An isoleucine on a helix, flanked by methionine and leucine, marks the binding site on this PqqD family protein from Pseudooceanicola. The binder is a 116-residue nanobody. Every structure and every verdict on binding here comes from computation, not measurement.

Target sequence: MPYARSVAGYDLEAHSGGLILRARSGSTEHRLDRVSGLVYTFCDGRTSNCEIAGYLAMILGDAAPGPREMDRIITRLSLLGLVEVQPSASAA

Starting nanobody: EVQLVESGGGLVQAGGSLRLSCAASGSISRYIVMGWYRQAPGKQRVVVASIILDALIDYSNSVKGRFTISRDNAKNTVYLQMNSLKPEDTAVYYCWLMQNRRDRYWGQGTQVTVSS

A model of the two together, with the target as the first chain:
């Protein structure tokens, strides 16, 4: 089960429309929609992508991403440099 | 441990309004989600509305525009303002809190009955 771990160095600001990540150094800012932002907050390197999908199903019901959408979200977060994808869980 | 206590349920005519409250007590530092589920007779418990990370708000399609979730941080209390109620909204409404991935809590439920 793949895992994703958020990259350090961002301040997070939640709004009704989603999540804004502002780099502490430099001027980089990322804006995530509500679903992508929620996925990001669960990416701790110790919760598998499958487990994250389960939590989103509890929180969002029918609006939760299916397996393909979940994979797309994680891939996009990784391409943006916001998470690092790992084949196994991070050590505590 | 966290305890959740719902209140505000009752019987109301279609088109009417109710306001549910859910007070959280116990060892609360922060939480990921606080929100409302409902279970209609003979059906599964489904999400109605959620506040995520103290700011992101999500509603099921069936209640959008009619229900409003809100929060009072000082009291650790979440509210559900239910307007334009329909008989289909009849259910037991449960407060739900996800403090972290492992610590998830449900209230005892409060009955809402909407008569036609």
């Amino acid at each position: 089960m793949p895992y994703a771990r958020s990259v350090a160095g961002y301040d997070l600001e939640a709004h009704s429309g989603g999540l804004i990540l502002r780099a502490r150094s430099g001027s980089t800012e990322h804006r995530l929609d509500r679903v992508s932002g929620l996925v990001y907050t669960f990416c701790d390197g110790r919760t598998s992508n499958c487990e994250i999908a389960g939590y989103l199903a509890m929180i969002l019901g029918d609006a939760a991403p299916g397996p393909r959408e979940m994979d797309r979200i994680i891939t996009r977060l990784s391409l943006l440099g916001l998470v690092e994808v790992q084949p196994s869980a991070s050590a505590a | 441990e966290v305890q959740l206590v719902e209140s505000g349920g009752g019987l109301v005519q279609a088109g009417g309004s109710l306001r549910l409250s859910c007070a959280a007590s116990g060892s609360i530092s922060r939480y990921i989600v606080m929100g409302w589920y409902r279970q209609a007779p003979g059906k599964q418990r489904v999400v109605v509305a959620s506040i995520i990370l103290d700011a992101l708000i999500d509603y099921s399609n069936s209640v959008k525009g009619r229900f409003t979730i809100s929060r009072d941080n000082a009291k650790n209390t979440v509210y559900l303002q239910m307007n334009s109620l329909k008989p289909e909204d009849t259910a037991v409404y449960y407060c739900w809190l996800m403090q972290n991935r492992r610590d998830r809590y449900w209230g005892q439920g409060t009955q809402v009955t909407v008569s036609s």

Numbering is sequential along each chain, not an antibody scheme. That isoleucine is target Ile59, initially contacted by binder Val33, Ser50, Ile52, Trp96 and Met98. Each variant changes the incumbent, the best nanobody so far, and its changes are discarded unless it takes over.

What do Ser50Met, Arg101Asp and Arg104Val do to the starting design?

Result: The variant is predicted to bind much more weakly, and has no reliable pose. In CDR2, Ser50 had hydrogen-bonded to the backbone of target Ile59. In CDR3, Arg101 had formed a salt bridge with target Asp44, and Arg104 had touched target Met58. Aspartate may turn that attraction into repulsion.

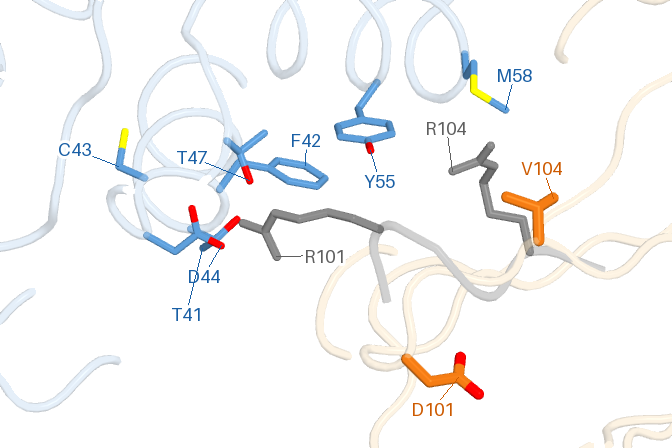
Arg101Asp and Arg104Val overlaid on the earlier pose, with old side chains gray, new ones orange, and target residues, including Asp44 and Met58, blue. Here and below, any dashes link polar atoms that lie close in one sampled model; the text counts only contacts that most of the models share.

How do Leu53Arg and Leu56Phe fare in CDR2?

Result: This pair is predicted to bind more weakly. Leu53 had rested on target Thr41, and Leu56 on target Gly18 and Arg34. Added charge or bulk may fit poorly, but no dependable pose shows how.

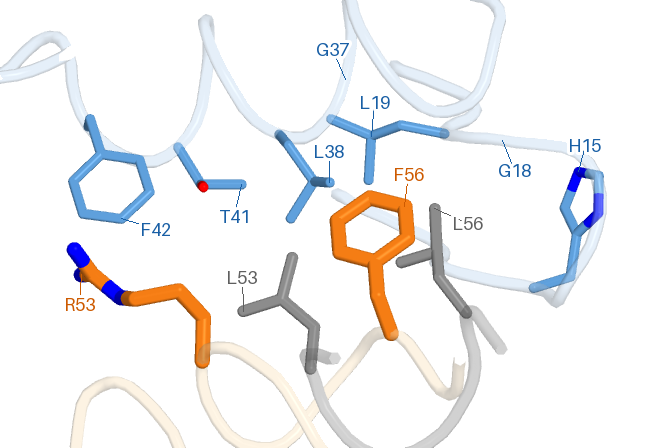
Leu53Arg and Leu56Phe with target Gly18, Leu38 and Thr41.

What if CDR2 swaps isomers through Ile52Leu and Leu53Ile?

Result: Weaker binding is predicted. Position 52 keeps target Leu38 but trades Ile59 for Thr41, while position 53 leaves Thr41 and only grazes target Ala14. Binder Arg101 also loses hydrogen bonds. Branching seems to matter even at constant size.

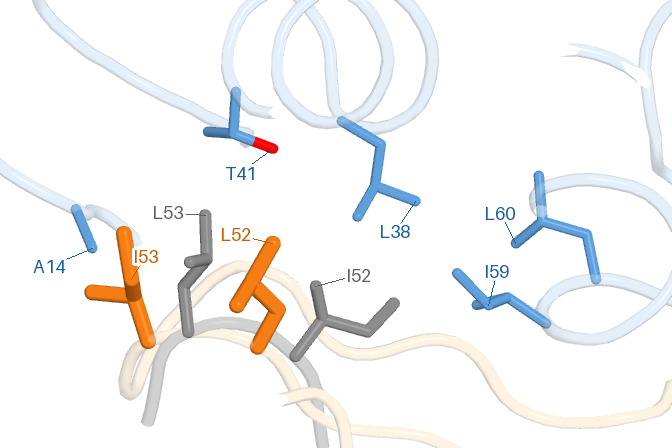
Ile52Leu and Leu53Ile with target Ala14, Leu38, Thr41 and Ile59.

What follows from Ser50Glu with Leu53Phe?

Result: The nanobody is predicted to bind more weakly and cannot be placed with confidence. Charged glutamate cannot donate serine's hydrogen bond to the target Ile59 backbone, though phenylalanine's bulk near target Thr41 could also contribute.

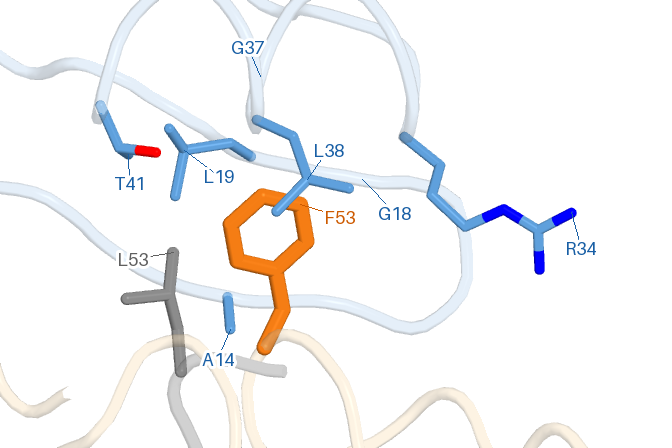
Leu53Phe with target Ala14, Leu38 and Thr41.

How does CDR2 respond to Asp54Asn and Asp58Phe?

Result: This variant is predicted to bind more tightly and becomes the incumbent. Binder position 58 gives up its salt bridge with target Arg34, keeps target Leu60 and reaches Ala63. Position 54 has no stable contact before or after. An aromatic ring plausibly suits this nonpolar patch better than a carboxylate, although the changes are not separated.

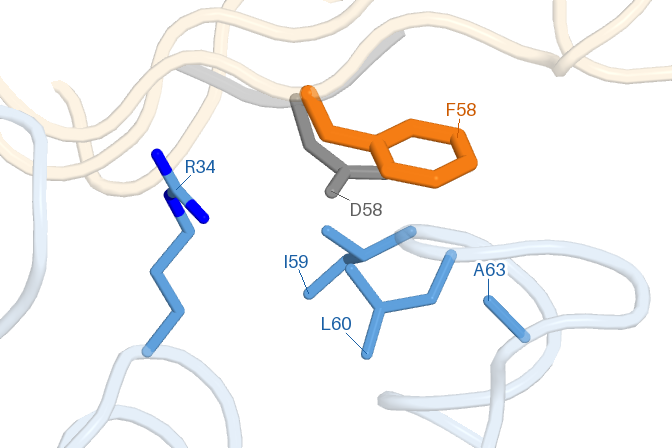
Asp58Phe with target Arg34, Leu60 and Ala63.

What about Ile32Lys in CDR1, with Met98Leu and Arg102Gly in CDR3?

Result: Tighter binding is predicted, and all three carry forward. Lys32 retains target Phe42 and adds a hydrogen bond to the target Thr41 backbone, a dual role suited to its hydrocarbon stem and polar tip. Position 98 moves from target Ile59 to the rings of Phe42 and Tyr55, and Gly102 brushes the latter. Binder Ile57 gains a backbone hydrogen bond to target Arg34. Any of these could help.

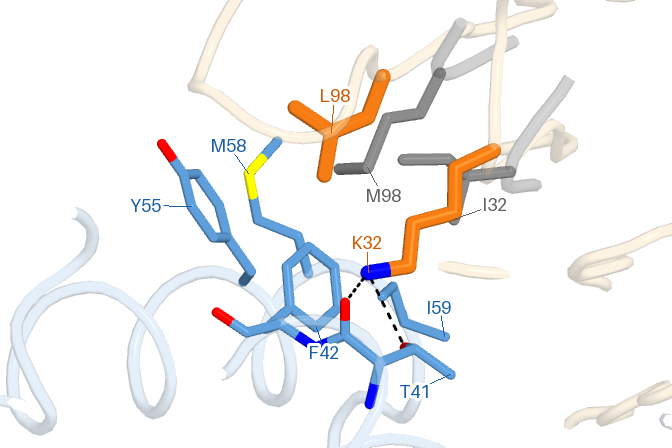
Ile32Lys and Met98Leu with target Thr41, Phe42 and Tyr55.

Where do Lys32Ile, Ser50Val and Arg104Lys lead?

Result: The design is predicted to bind far more weakly. Positions 32 and 50 lose their hydrogen bonds to the target backbone, and position 104 leaves target Met58 to skim Tyr55. The pose shifts and binder Val33 loses target Ile59, suggesting that the replaced residues help align the interface.

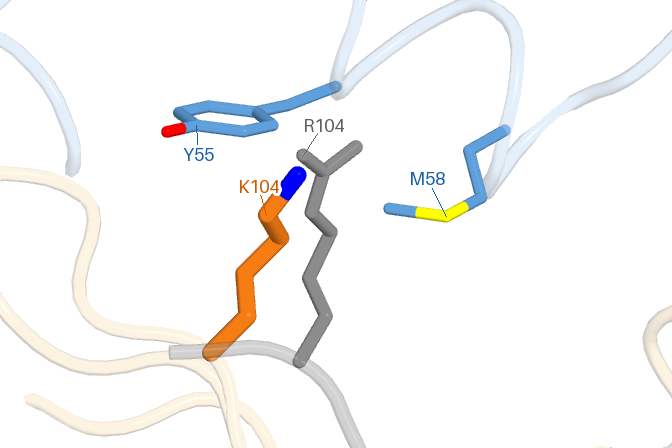
Arg104Lys with target Tyr55 and Met58.

What happens with Lys32Phe, Ala55Trp and Asn100Glu, one in each CDR?

Result: Predicted binding is much weaker. Where Ala55 touched target Ala14 and His15, tryptophan spreads across Ala14, Gly18, Leu19, Gly37 and Leu38. However, Phe32 and Glu100 find no lasting partner, and binder Leu98 loses target Phe42. Broader local contact apparently fails to repay losses elsewhere.

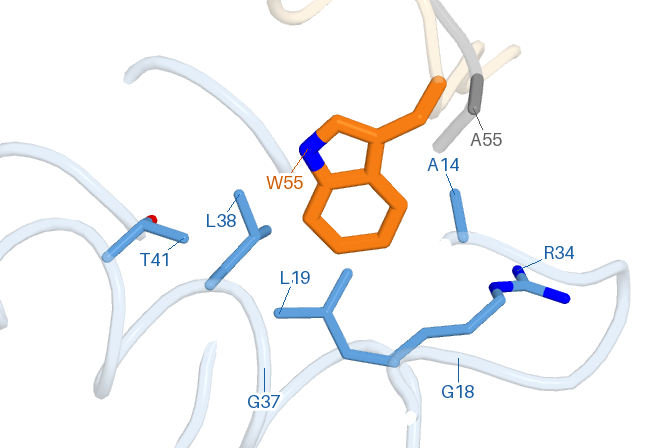
Ala55Trp with target Ala14, Leu19 and Leu38.

How does Lys32Ile fare alongside Asn100Arg?

Result: It is predicted to bind about as tightly, so the incumbent stays. Position 32 lets go of target Thr41 and Phe42, while position 100, previously just brushing Phe42, hydrogen-bonds to the Thr41 backbone. One donor may be standing in for another.

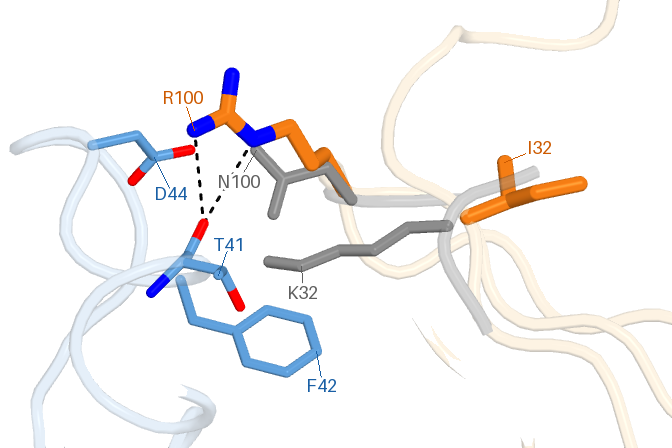
Lys32Ile and Asn100Arg with target Thr41, Phe42 and Asp44.

What is the effect of Ser50Asp, Leu56Phe and Ile57Asn?

Result: This combination is predicted to bind much more weakly, with no trustworthy pose. The original CDR2 residues had engaged target Ile59, Gly18 and Arg34. A carboxylate facing the Ile59 backbone is one possible cause.

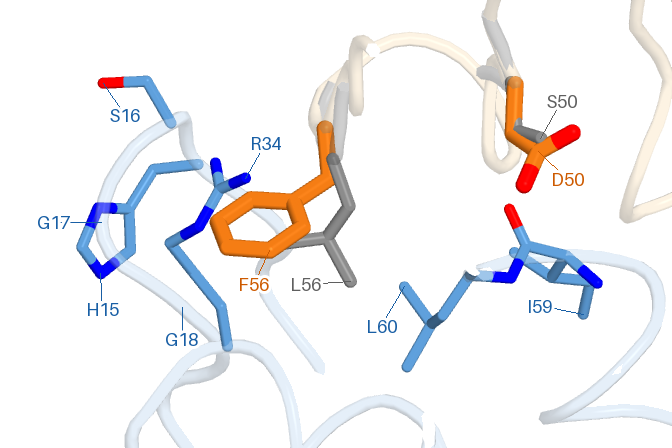
Ser50Asp and Leu56Phe overlaid on the earlier pose, with target Gly18, Arg34 and Ile59.

What if Ala55Trp is paired with Lys32Gln?

Result: The prediction is weaker binding. Trp55 covers target Ala14, Leu19, Gly37 and Thr41, but Gln32 does not keep lysine's hold on target Thr41 and Phe42. Both Trp55 variants also remove Lys32, so tryptophan's own effect is unresolved.

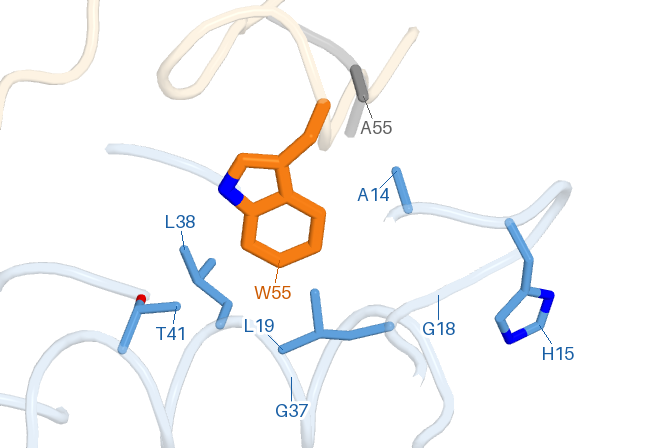
Ala55Trp with target Ala14, Leu19, Gly37 and Thr41.

How do Phe58Leu in CDR2 and Trp96Tyr in CDR3 compare with the incumbent?

Result: The variant is predicted to bind far more weakly. Leu58 keeps target Arg34 but loses Leu38 and Leu60, while Tyr96 keeps target Met58 but loses Ile59. Hydrogen bonds from binder Ser50 and Ile57 also disappear. The smaller side chains probably leave the hydrophobic surface poorly covered.

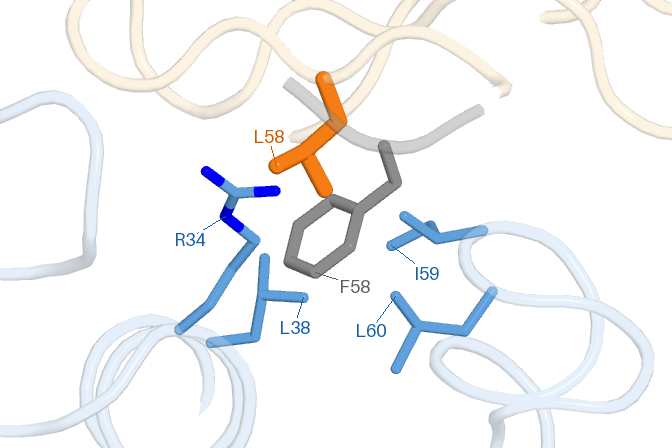
Phe58Leu with target Arg34, Leu38 and Leu60.

What comes of Ser50Gly, Leu53Asp and Gly102Glu?

Result: Much weaker binding is predicted, and the pose is uncertain. Glycine removes the hydroxyl that bonded to target Ile59. The incumbent's Leu53 lies against target Ala14 and its Gly102 near target Tyr55, where acids might shed water without finding a partner.

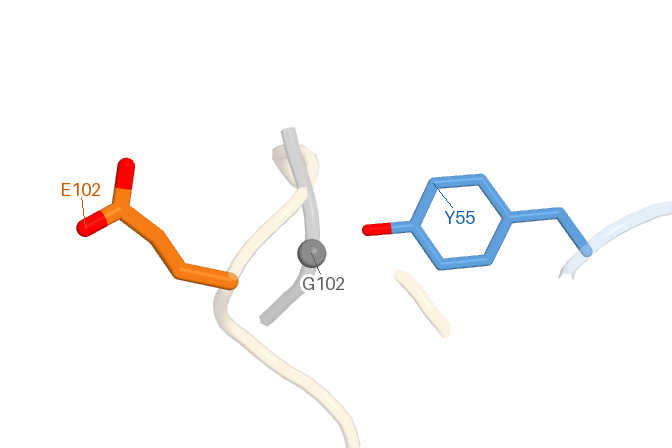
Gly102Glu overlaid on the earlier pose, with target Tyr55.

What do Lys32Tyr, Leu53Phe and Phe58Met bring?

Result: The nanobody is predicted to bind much more weakly. Tyr32 loses target Thr41 and Phe42, and position 53 moves from target Ala14 to Thr41. Binder Met58 holds target Leu60 but not Arg34 or Leu38, suggesting that a flexible chain substitutes poorly for the ring.

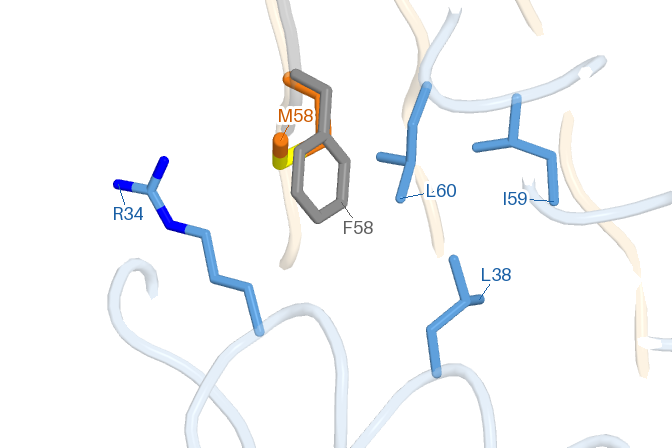
Phe58Met with target Arg34, Leu38 and Leu60.

How does Ser50Asp behave with Phe58Val?

Result: Predicted binding weakens greatly, and no convincing pose emerges. Charge beside target Ile59 and a shorter reach toward target Leu38 and Leu60 are plausible causes, but neither can be confirmed.

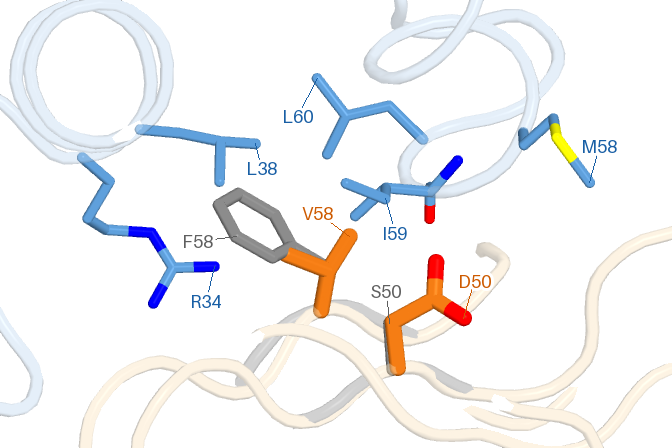
Ser50Asp and Phe58Val overlaid on the earlier pose, with target Leu38, Ile59 and Leu60.

What happens when CDR2 takes Ile52Tyr, Ile57Thr and Phe58Ile?

Result: It yields a design predicted to bind more weakly. Tyr52 trades target Ile59 for Thr41, Thr57 loses the backbone hydrogen bond to target Arg34, and Ile58 keeps only target Leu60. Binder Lys32 also loses its hydrogen bond, so the disturbance seems to spread beyond CDR2.

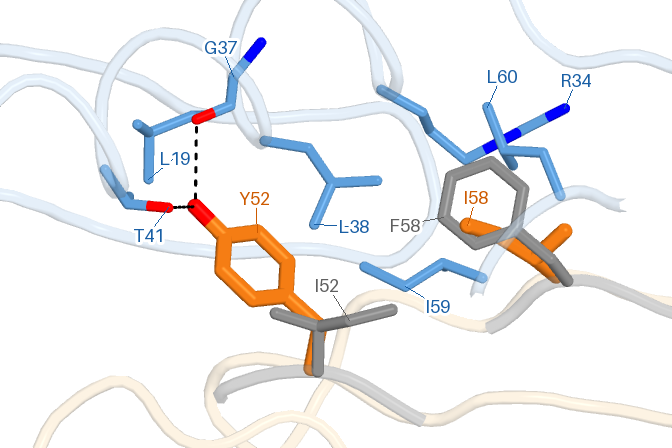
Ile52Tyr and Phe58Ile with target Leu38, Thr41, Ile59 and Leu60.

What do Ala55Gly and Arg101Ser do together?

Result: The variant is predicted to bind far more tightly and becomes the incumbent. Arg101, originally paired with target Asp44, had come to lie against target Arg46. Serine makes no persistent contact and may relieve that like-charge repulsion. Gly55 merely grazes target Ala14, but binder Asn54 gains a hydrogen bond to target Thr41, and binder Leu56 adds target Ala14 and Gly37. Glycine may let CDR2 settle differently, although binder Ser50 loses its hydrogen bond. Neither change can take sole credit.

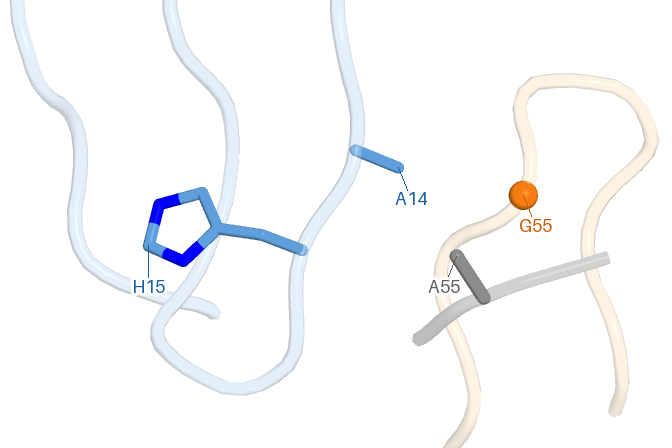
Ala55Gly with target Ala14 and His15.

This is the best design overall, predicted to bind far more tightly than the start. It carries Ile32Lys, Asp54Asn, Ala55Gly, Asp58Phe, Met98Leu, Arg101Ser and Arg102Gly.

Final sequence: EVQLVESGGGLVQAGGSLRLSCAASGSISRYKVMGWYRQAPGKQRVVVASIILNGLIFYSNSVKGRFTISRDNAKNTVYLQMNSLKPEDTAVYYCWLLQNSGDRYWGQGTQVTVSS

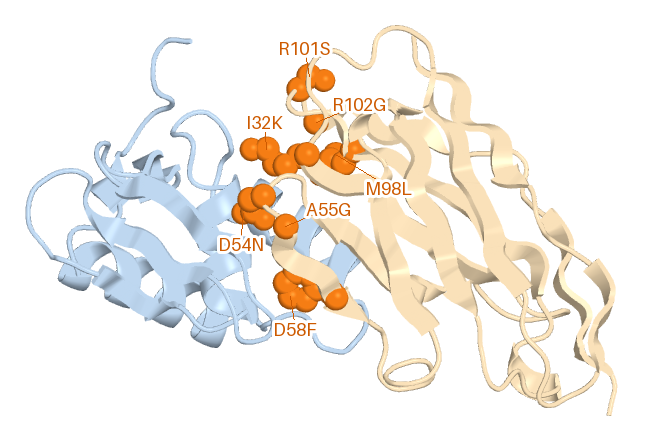
The whole final complex, with the target pale blue, the binder pale orange and side chains that differ from the start as orange spheres.

For this target, the predictions favor broad hydrophobic cover over its Leu38, Met58, Ile59 and Leu60. The binder supplies it with large aromatics at 58 and 96, supported by aliphatic Val33 and Ile52. Binder Leu98 meets target Phe42 and Tyr55, Leu56 covers target Ala14, Gly18 and Gly37, and Arg104 rests on target Met58.

Around that core, the favored design places hydrogen bonds from framework Tyr37 to the target Met58 backbone, from Asn54 to target Thr41, and from the Ile57 backbone to target Arg34. It has lysine at 32, against target Thr41 and Phe42, and small residues at 55, 101 and 102.

The predictions discourage shrinking the binder's aromatics, introducing acids at the interface, or adding bulk at 53, 55 and 56. They also favor keeping Ser50, since every variant replacing it fares worse, even though its hydrogen bond is absent from the best design. Because all changes come in groups, these preferences for individual positions remain inferences.